Side-chain preferences of a minibinder against a vertebrate glutaredoxin-like protein

The surface covered by the binder runs along the N-terminal helix of the target, a vertebrate glutaredoxin-like protein, and extends onto neighbouring strands, loops and the C-terminal helix. It combines exposed aromatic and aliphatic side chains with polar and acidic patches. All structures and binding changes described here are computational predictions, and none has been observed experimentally.

Target sequence: TTFSPSDLKNFLIYTLTLFLSNFNICFNKPCPLCDEAKEVLEPYKKRFILQEVDITLPENSGWYDKYKYDIPVFHFNGKFLMKHRVDIQKFEDRLRKLELQSEGSQ

Starting sequence of the 88-residue binder: SNMVLTPAQVAAIVRWLALMVKLIKRKNGIMASTGMSKQEKRQMKSQQRHAVRAGARVVRRLKKKGLITKKQLKIARKNVAEGKRLAQ

A model of the two together, with the target as the first chain:
């Protein structure tokens, strides 16, 4: 078979994805504040990976008990950052800190 | 859609495989040290496996086309194997 440029492109893209931090929205449906958060974060969407965690699923039961009165809860890389609404300054500060840490690990 | 790679480009690809392993180790450290859910861990592991599988395909094709030295191939294969082990 021939060497395809797409194989190299995929390797590079997937490896670059490993640099990105995971931003978690922990919610119970319906979640209008989750929709608001995603809209506010749209300008940053290429700089992080969004993960949405439904705390009512059986696999998340420990989270349900911990967060059921505080949703939505926002974590970066599994570490609590804020709740209810996105504070853009706090988000940017943590994102930049995590980006610098990712670059420093090279 | 064949492409010709320079020796410098092949060397860079080999270095990127080592970088991939480093990043997987960092992600595994994050998963171990935080309260991530099973769902979040599964997604992060899937991201790792995609990278490893793509890297393995690139190494296989470089070998098949004779574009990689024996020394580079040994390094590349070691990193692919380590990536597979870490991304389980």
């Amino acid at each position: 078979t021939t060497f395809s440029p797409s194989d190299l492109k995929n390797f590079l893209i997937y490896t670059l994805t490993l640099f990105l931090s995971n931003f978690n929205i922990c919610f119970n449906k319906p979640c209008p504040l989750c929709d608001e958060a995603k809209e506010v974060l749209e300008p940053y969407k290429k700089r992080f990976i969004l993960q949405e965690v439904d705390i009512t699923l059986p696999e998340n039961s420990g989270w349900y008990d911990k967060y059921k009165y505080d949703i939505p809860v926002f974590h970066f890389n599994g570490k609590f950052l804020m709740k209810h609404r996105v504070d853009i300054q706090k988000f940017e500060d943590r994102l930049r800190k995590l980006e610098l840490q990712s670059e420093g690990s090279q | 859609s064949n492409m010709v790679l320079t020796p410098a480009q092949v060397a860079a690809i080999v270095r990127w495989l080592a970088l991939m392993v480093k990043l997987i180790k960092r992600k595994n450290g994050i998963m171990a040290s935080t309260g991530m859910s099973k769902q979040e861990k599964r997604q992060m592991k899937s991201q790792q496996r995609h990278a490893v599988r793509a890297g393995a395909r690139v190494v296989r094709r470089l070998k098949k086309k004779g574009l990689i030295t024996k020394k580079q191939l040994k390094i590349a294969r070691k990193n692919v194997a380590e990536g597979k082990r870490l991304a389980q």

In the starting model, the binder's first two helices lie against target F11, Y14, T15 and L18, while its N-terminal loop and the later part of helix 2 gather around target F3. The beginning of helix 2 meets target Q51, V53 and W63. Edits always refer to the binder, and each mutant is built on and compared with the running best, initially the starting design.

(1) R26Q/T34H ranks about level with the starting design. In binder helix 1, R26 rests against target S102, whereas glutamine forms a hydrogen bond with target S105. At loop position 34, histidine touches target G78 just as threonine does. The exchange of one polar side chain for another appears tolerable at both sites, although opposing effects could be hidden within the pair. Neither edit is kept.

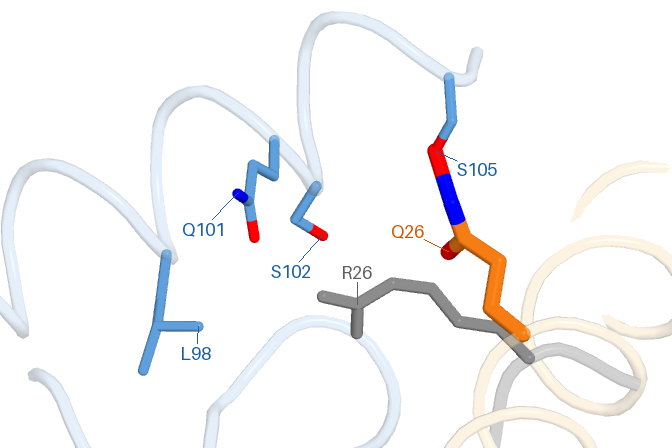
R26Q beside target L98, Q101, S102 and S105, with the old side chain in gray, the new one in orange and target residues in blue. In every panel, a dashed line is a polar contact in that particular model; a bond that most other predictions lack is treated as absent in the text.

(2) H50K leaves the predicted affinity essentially unchanged. Histidine at this position in helix 2 lies against target Y14, and lysine keeps the contact, plausibly because its methylene groups can also cover an aromatic ring. Binder R61 additionally packs against target D7, with no evident benefit. The starting design remains the running best.

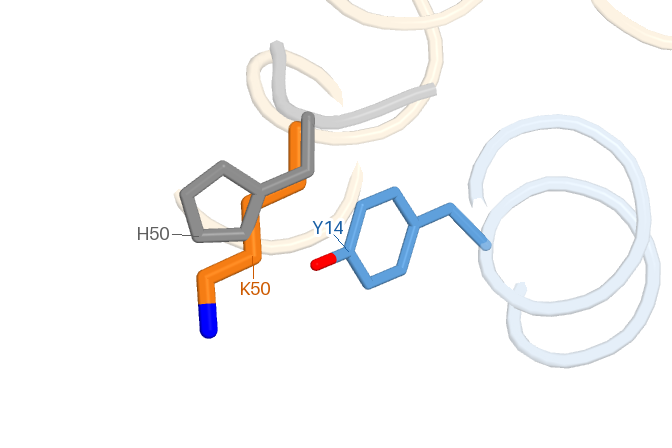
H50K next to target Y14.

(3) N2R/R57I performs much like the running best in silico. In the binder's N-terminal loop, position 2 moves its contact from target T2 to target P5. In helix 2, isoleucine still touches target D7 but cannot reproduce the salt bridge made by R57. That ion pair may be dispensable here, or the other edit may compensate for its loss. The mutant is set aside.

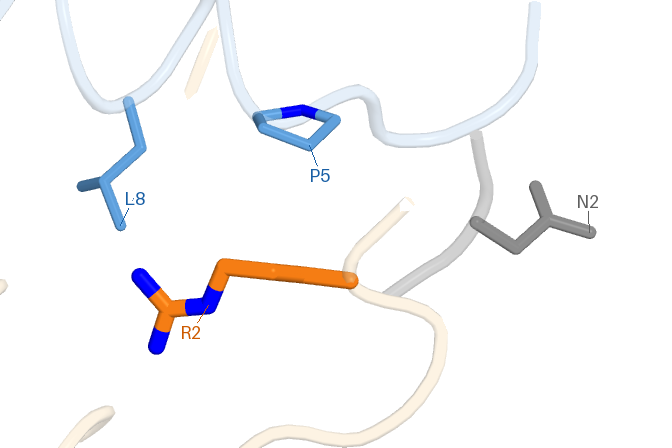
N2R near target P5 and L8, with the old binder superimposed on the new pose.

(4) V58F ranks worse. Valine in helix 2 sits against target D7 and F11, while the larger phenylalanine reaches target F3, D7 and L8 and gives up F11. In helix 1, binder L19 also loses target F19. Although an aromatic ring might seem suited to these largely nonpolar neighbours, the rearrangement suggests that the space fits a compact side chain better. Valine stays.

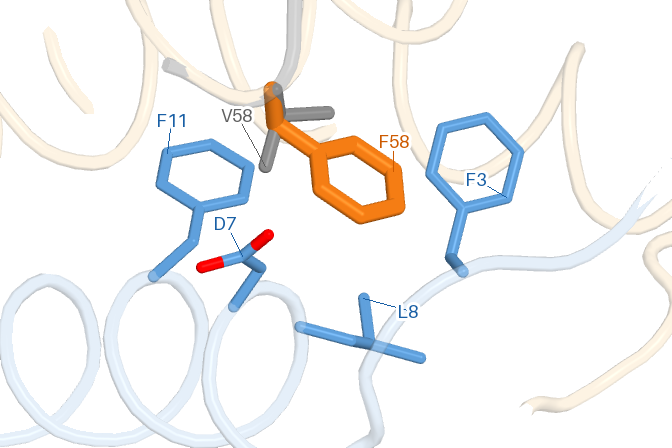
V58F among target F3, D7, L8 and F11.

(5) E40M/K65E outperforms the running best in silico. Near the start of helix 2, E40 lies against target N24, Q51, V53 and W63 and hydrogen-bonds to N24. Methionine surrenders that side-chain bond but preserves the packing and a backbone hydrogen bond to Q51. A flexible, uncharged residue plausibly suits the valine and tryptophan better than a carboxylate, which is costly to remove from water. At the other end of the helix, K65 bonds to the backbone of target T1 and touches T2 and F3, whereas glutamate only grazes T2. Binder S37 also gains a hydrogen bond to target N60. Methionine offers the readier explanation, but the two effects cannot be separated, and both edits are carried forward.

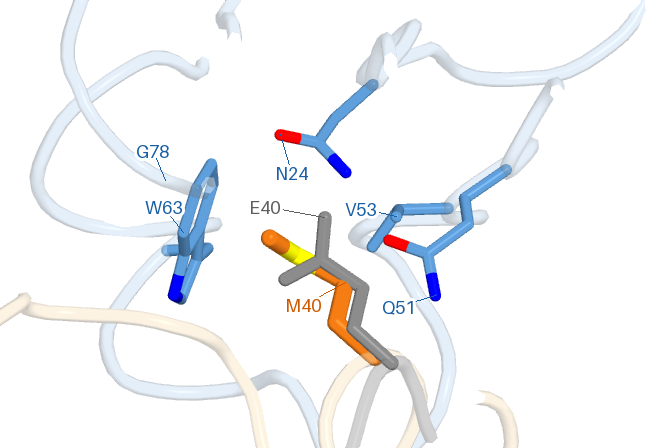
E40M surrounded by target N24, Q51, V53, W63 and G78.

(6) V4H makes no appreciable difference to the ranking. Neither residue at this loop position holds a persistent contact with the target, which probably explains the indifference. The neighbouring binder residue M3 loses its contact with target P5 at no apparent cost. The edit is not retained.

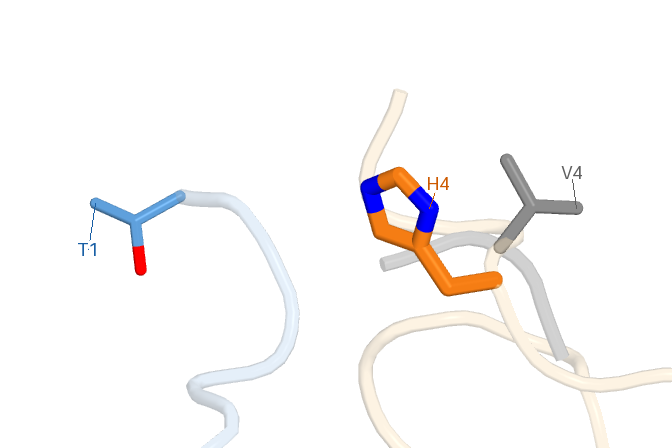
V4H in the vicinity of target T1.

(7) W16R is expected to enhance affinity. Tryptophan in helix 1 covers target F11, L12, T15 and L16. Arginine keeps all of these except L16 and adds hydrogen bonds to T15 and the backbone of L12. Its aliphatic stem can evidently supply much of the packing, while its guanidinium group engages polar atoms that the indole leaves unused. Nearby, binder M20, I24 and Q47 gain contacts with target T15, L18 and T17, respectively, although binder L19 leaves target F19. This mutant becomes the running best.

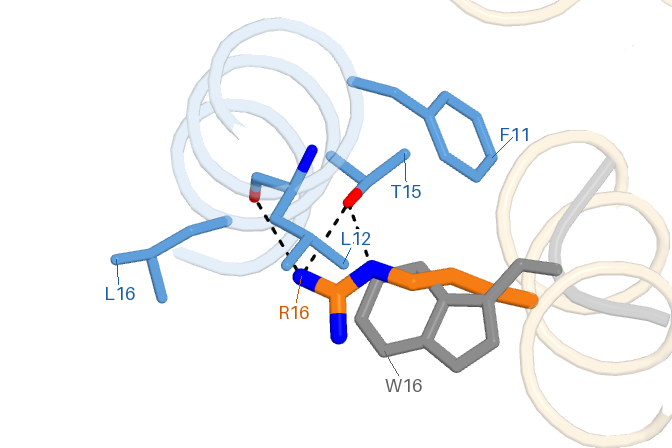
W16R against target F11, L12, T15 and L16.

(8) With Q48N, the design ranks better. Glutamine in helix 2 packs against target L18, which the shorter asparagine scarcely reaches, so the local contact does not explain the gain. Elsewhere, binder Q39 takes over from M40 in making a backbone hydrogen bond to target Q51, binder Q43 bonds to target N22, and binder R26 meets target Q101. Shortening the side chain may allow the helix to settle differently against the target's strands. The edit is adopted.

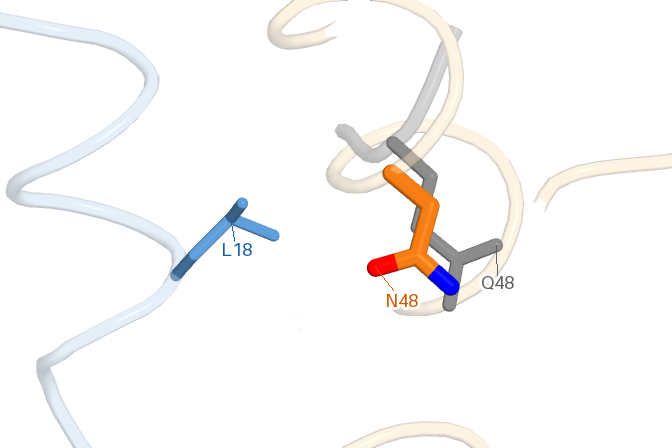
Q48N beside target L18.

(9) H50K, now made in the updated background, underperforms in silico. Lysine again preserves the contact with target Y14, but the bonds from binder Q39 to target Q51 and from binder Q43 to target N22, both acquired with Q48N, disappear. Other interactions form, including a salt bridge from binder R57 to target D7, yet they apparently do not compensate. An edit that is neutral in mutant 2 can thus carry a cost once the surrounding interface has shifted. Histidine is retained.

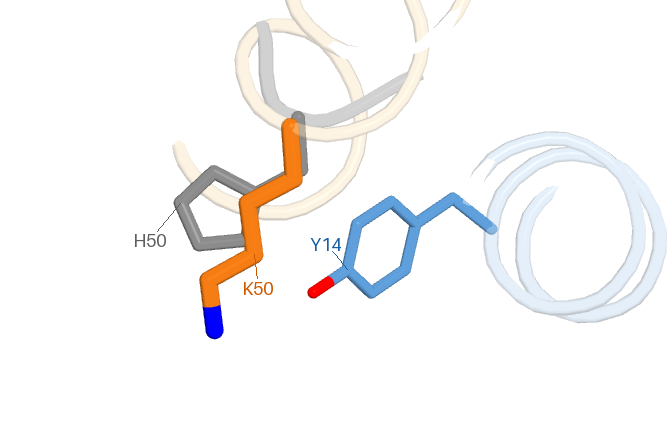
H50K alongside target Y14.

(10) For S1E/L17A, predicted affinity stays about the same. The binder's first residue only brushes the target's N-terminal region, whether it is serine or glutamate. In helix 1, alanine gives up most of the packing of L17 against target F11, but binder I13 comes into contact with that ring. Such shared coverage may make the leucine replaceable. The running best is unchanged.

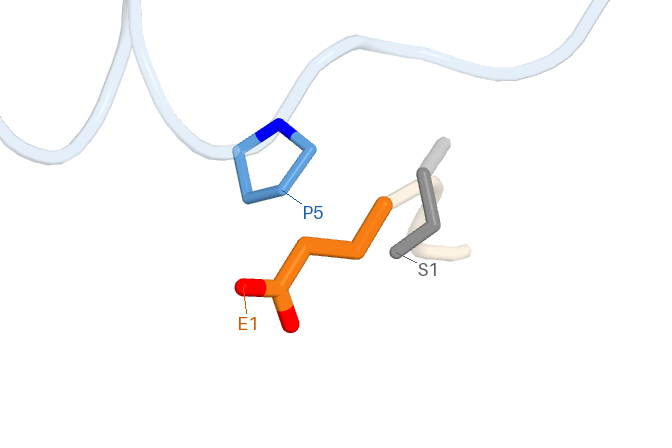
S1E near target P5.

(11) R16W/K22E is expected to reduce affinity. The restored tryptophan regains target L16 but lacks the hydrogen bonds of arginine to target L12 and T15, and the supporting contacts of binder M20 and I24 are lost. Further along helix 1, K22 rests on target S105, whereas glutamate finds no lasting partner. The result agrees with the preference for arginine isolated in mutant 7, although K22E may contribute. Both edits are discarded.

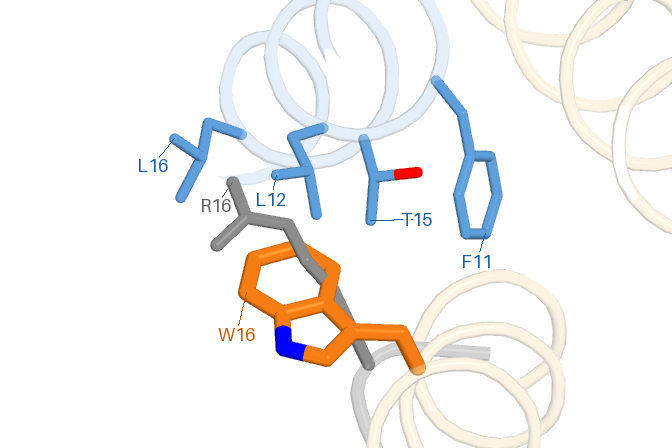
R16W facing target F11, L12, T15 and L16.

(12) Q39Y/M44L ranks below the running best. Q39, early in helix 2, makes hydrogen bonds to target Q51, N60 and the backbone of E52, and packs against target V53 and E59. Tyrosine retains only the E59 contact. M44 reaches target N22 and N77, while the branched leucine makes only glancing contact with target N22 and Q51. Binder Q43 also loses interactions with those two residues. This polar region seems to suit slender, flexible side chains, though the penalty cannot be assigned to either edit alone. Neither is carried forward.

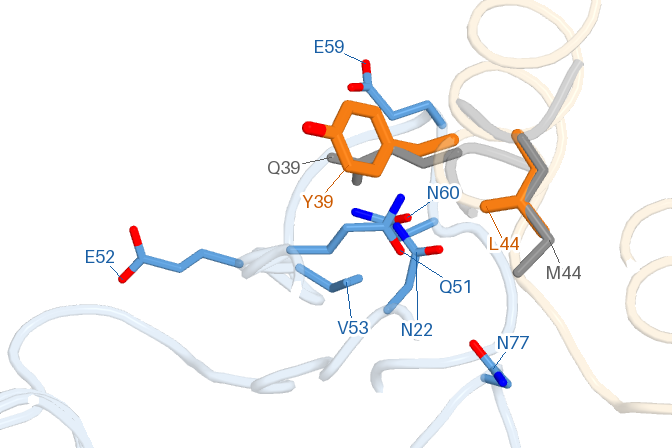
Q39Y and M44L with target N22, Q51, E52, V53, E59, N60 and N77.

(13) R16A/Q47K underperforms in silico. Alanine at position 16 touches only target F11, abandoning both the packing and the hydrogen bonds at target L12 and T15. In helix 2, lysine preserves the contact of Q47 with target T17 and adds target I49, but loses the hydrogen bond to target N22. Either loss could account for the decline, and the pair is rejected.

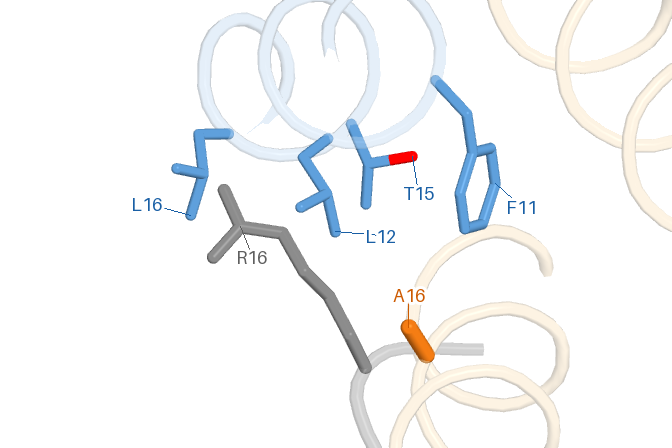
R16A opposite target F11, L12, T15 and L16.

(14) R42H/R57K is expected to enhance affinity. Both positions lie in helix 2. Histidine forfeits the salt bridge between R42 and target E59 and has no stable contact of its own. R57, by this stage, hardly touches target D7, whereas lysine packs against it and forms a salt bridge. Lysine may place its charge more comfortably here, but the paired edits leave that unproven, and mutant 3 tolerates the absence of this ion pair. Both edits enter the running best.

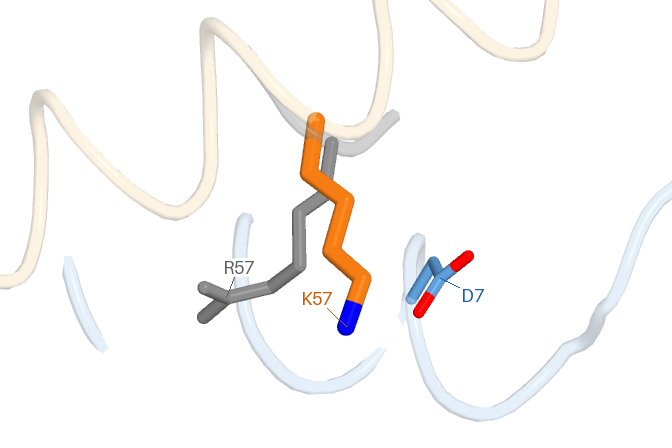
R57K next to target D7.

(15) R26L ranks far worse. In the running best, this helix 1 arginine hydrogen-bonds to target Q101 and packs against Q101 and S102. Leucine cannot form that bond and only skims target Q101, S102 and S105. Since glutamine is tolerated in mutant 1, albeit with a second edit and in an earlier background, the likely need is for reach and hydrogen bonding more than for positive charge. Arginine is kept.

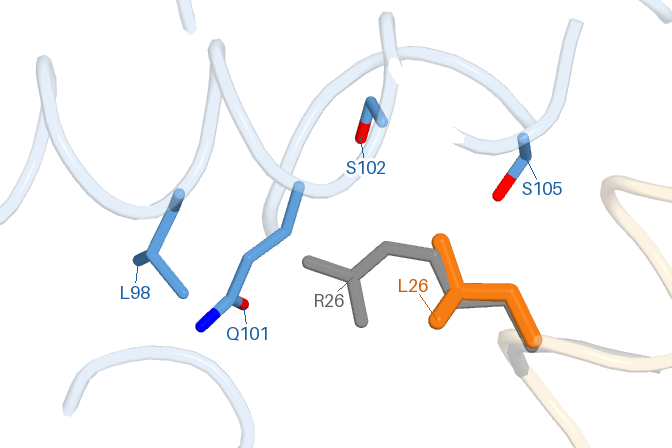
R26L near target L98, Q101, S102 and S105.

(16) G55V underperforms by a wide margin in silico. Glycine in helix 2 lies just within reach of target F11, and valine packs directly against the ring. However, binder R16 loses its packing and hydrogen bond with target L12, and binder I13 shifts from target L8 to F11. The added bulk probably disturbs the seating of helix 1, at a cost that the new nonpolar contacts cannot repay. Glycine remains.

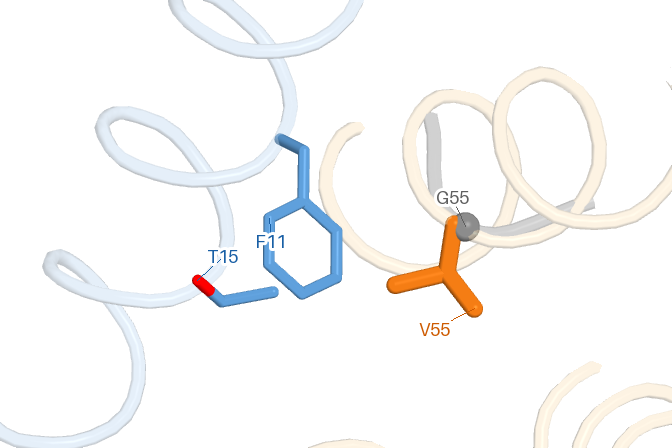
G55V beside target F11 and T15.

The best design overall is mutant 14, which carries W16R/E40M/R42H/Q48N/R57K/K65E. It ranks far better than the starting design, and its interface is predicted with confidence.

Final binder sequence: SNMVLTPAQVAAIVRRLALMVKLIKRKNGIMASTGMSKQMKHQMKSQNRHAVRAGAKVVRRLKKEGLITKKQLKIARKNVAEGKRLAQ

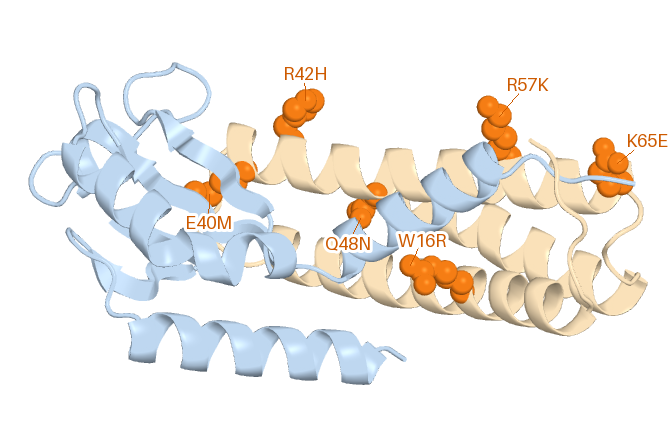
The final complex, with the target in pale blue, the binder in pale orange and side chains that differ from the start as orange spheres.

Against this target, the predictions favor a closely fitted nonpolar core with hydrogen bonds along its edges. Binder L5, V58 and L62 cover target F3, binder A54 and V58 meet target F11, binder H50 and A51 cover target Y14, and binder L23 and I24 meet target L18. Within this core, glycine at binder position 55 and valine at 58 are preferred to the larger residues tried. Position 16 is best served by arginine, which both packs and hydrogen-bonds at target L12 and T15, and position 26 by a long polar side chain that reaches the target's C-terminal helix. The shorter asparagine is favored at position 48, with histidine retained at 50.

With less certainty, because the evidence comes from paired edits, the models favor binder M40 against target V53 and W63, binder Q39 and Q47 as hydrogen-bonding partners for the strands, and binder K57 beside target D7. The changes to avoid are added bulk near target F11, a nonpolar side chain facing target Q101 and S102, and edits that disrupt the polar network around target N22 and Q51.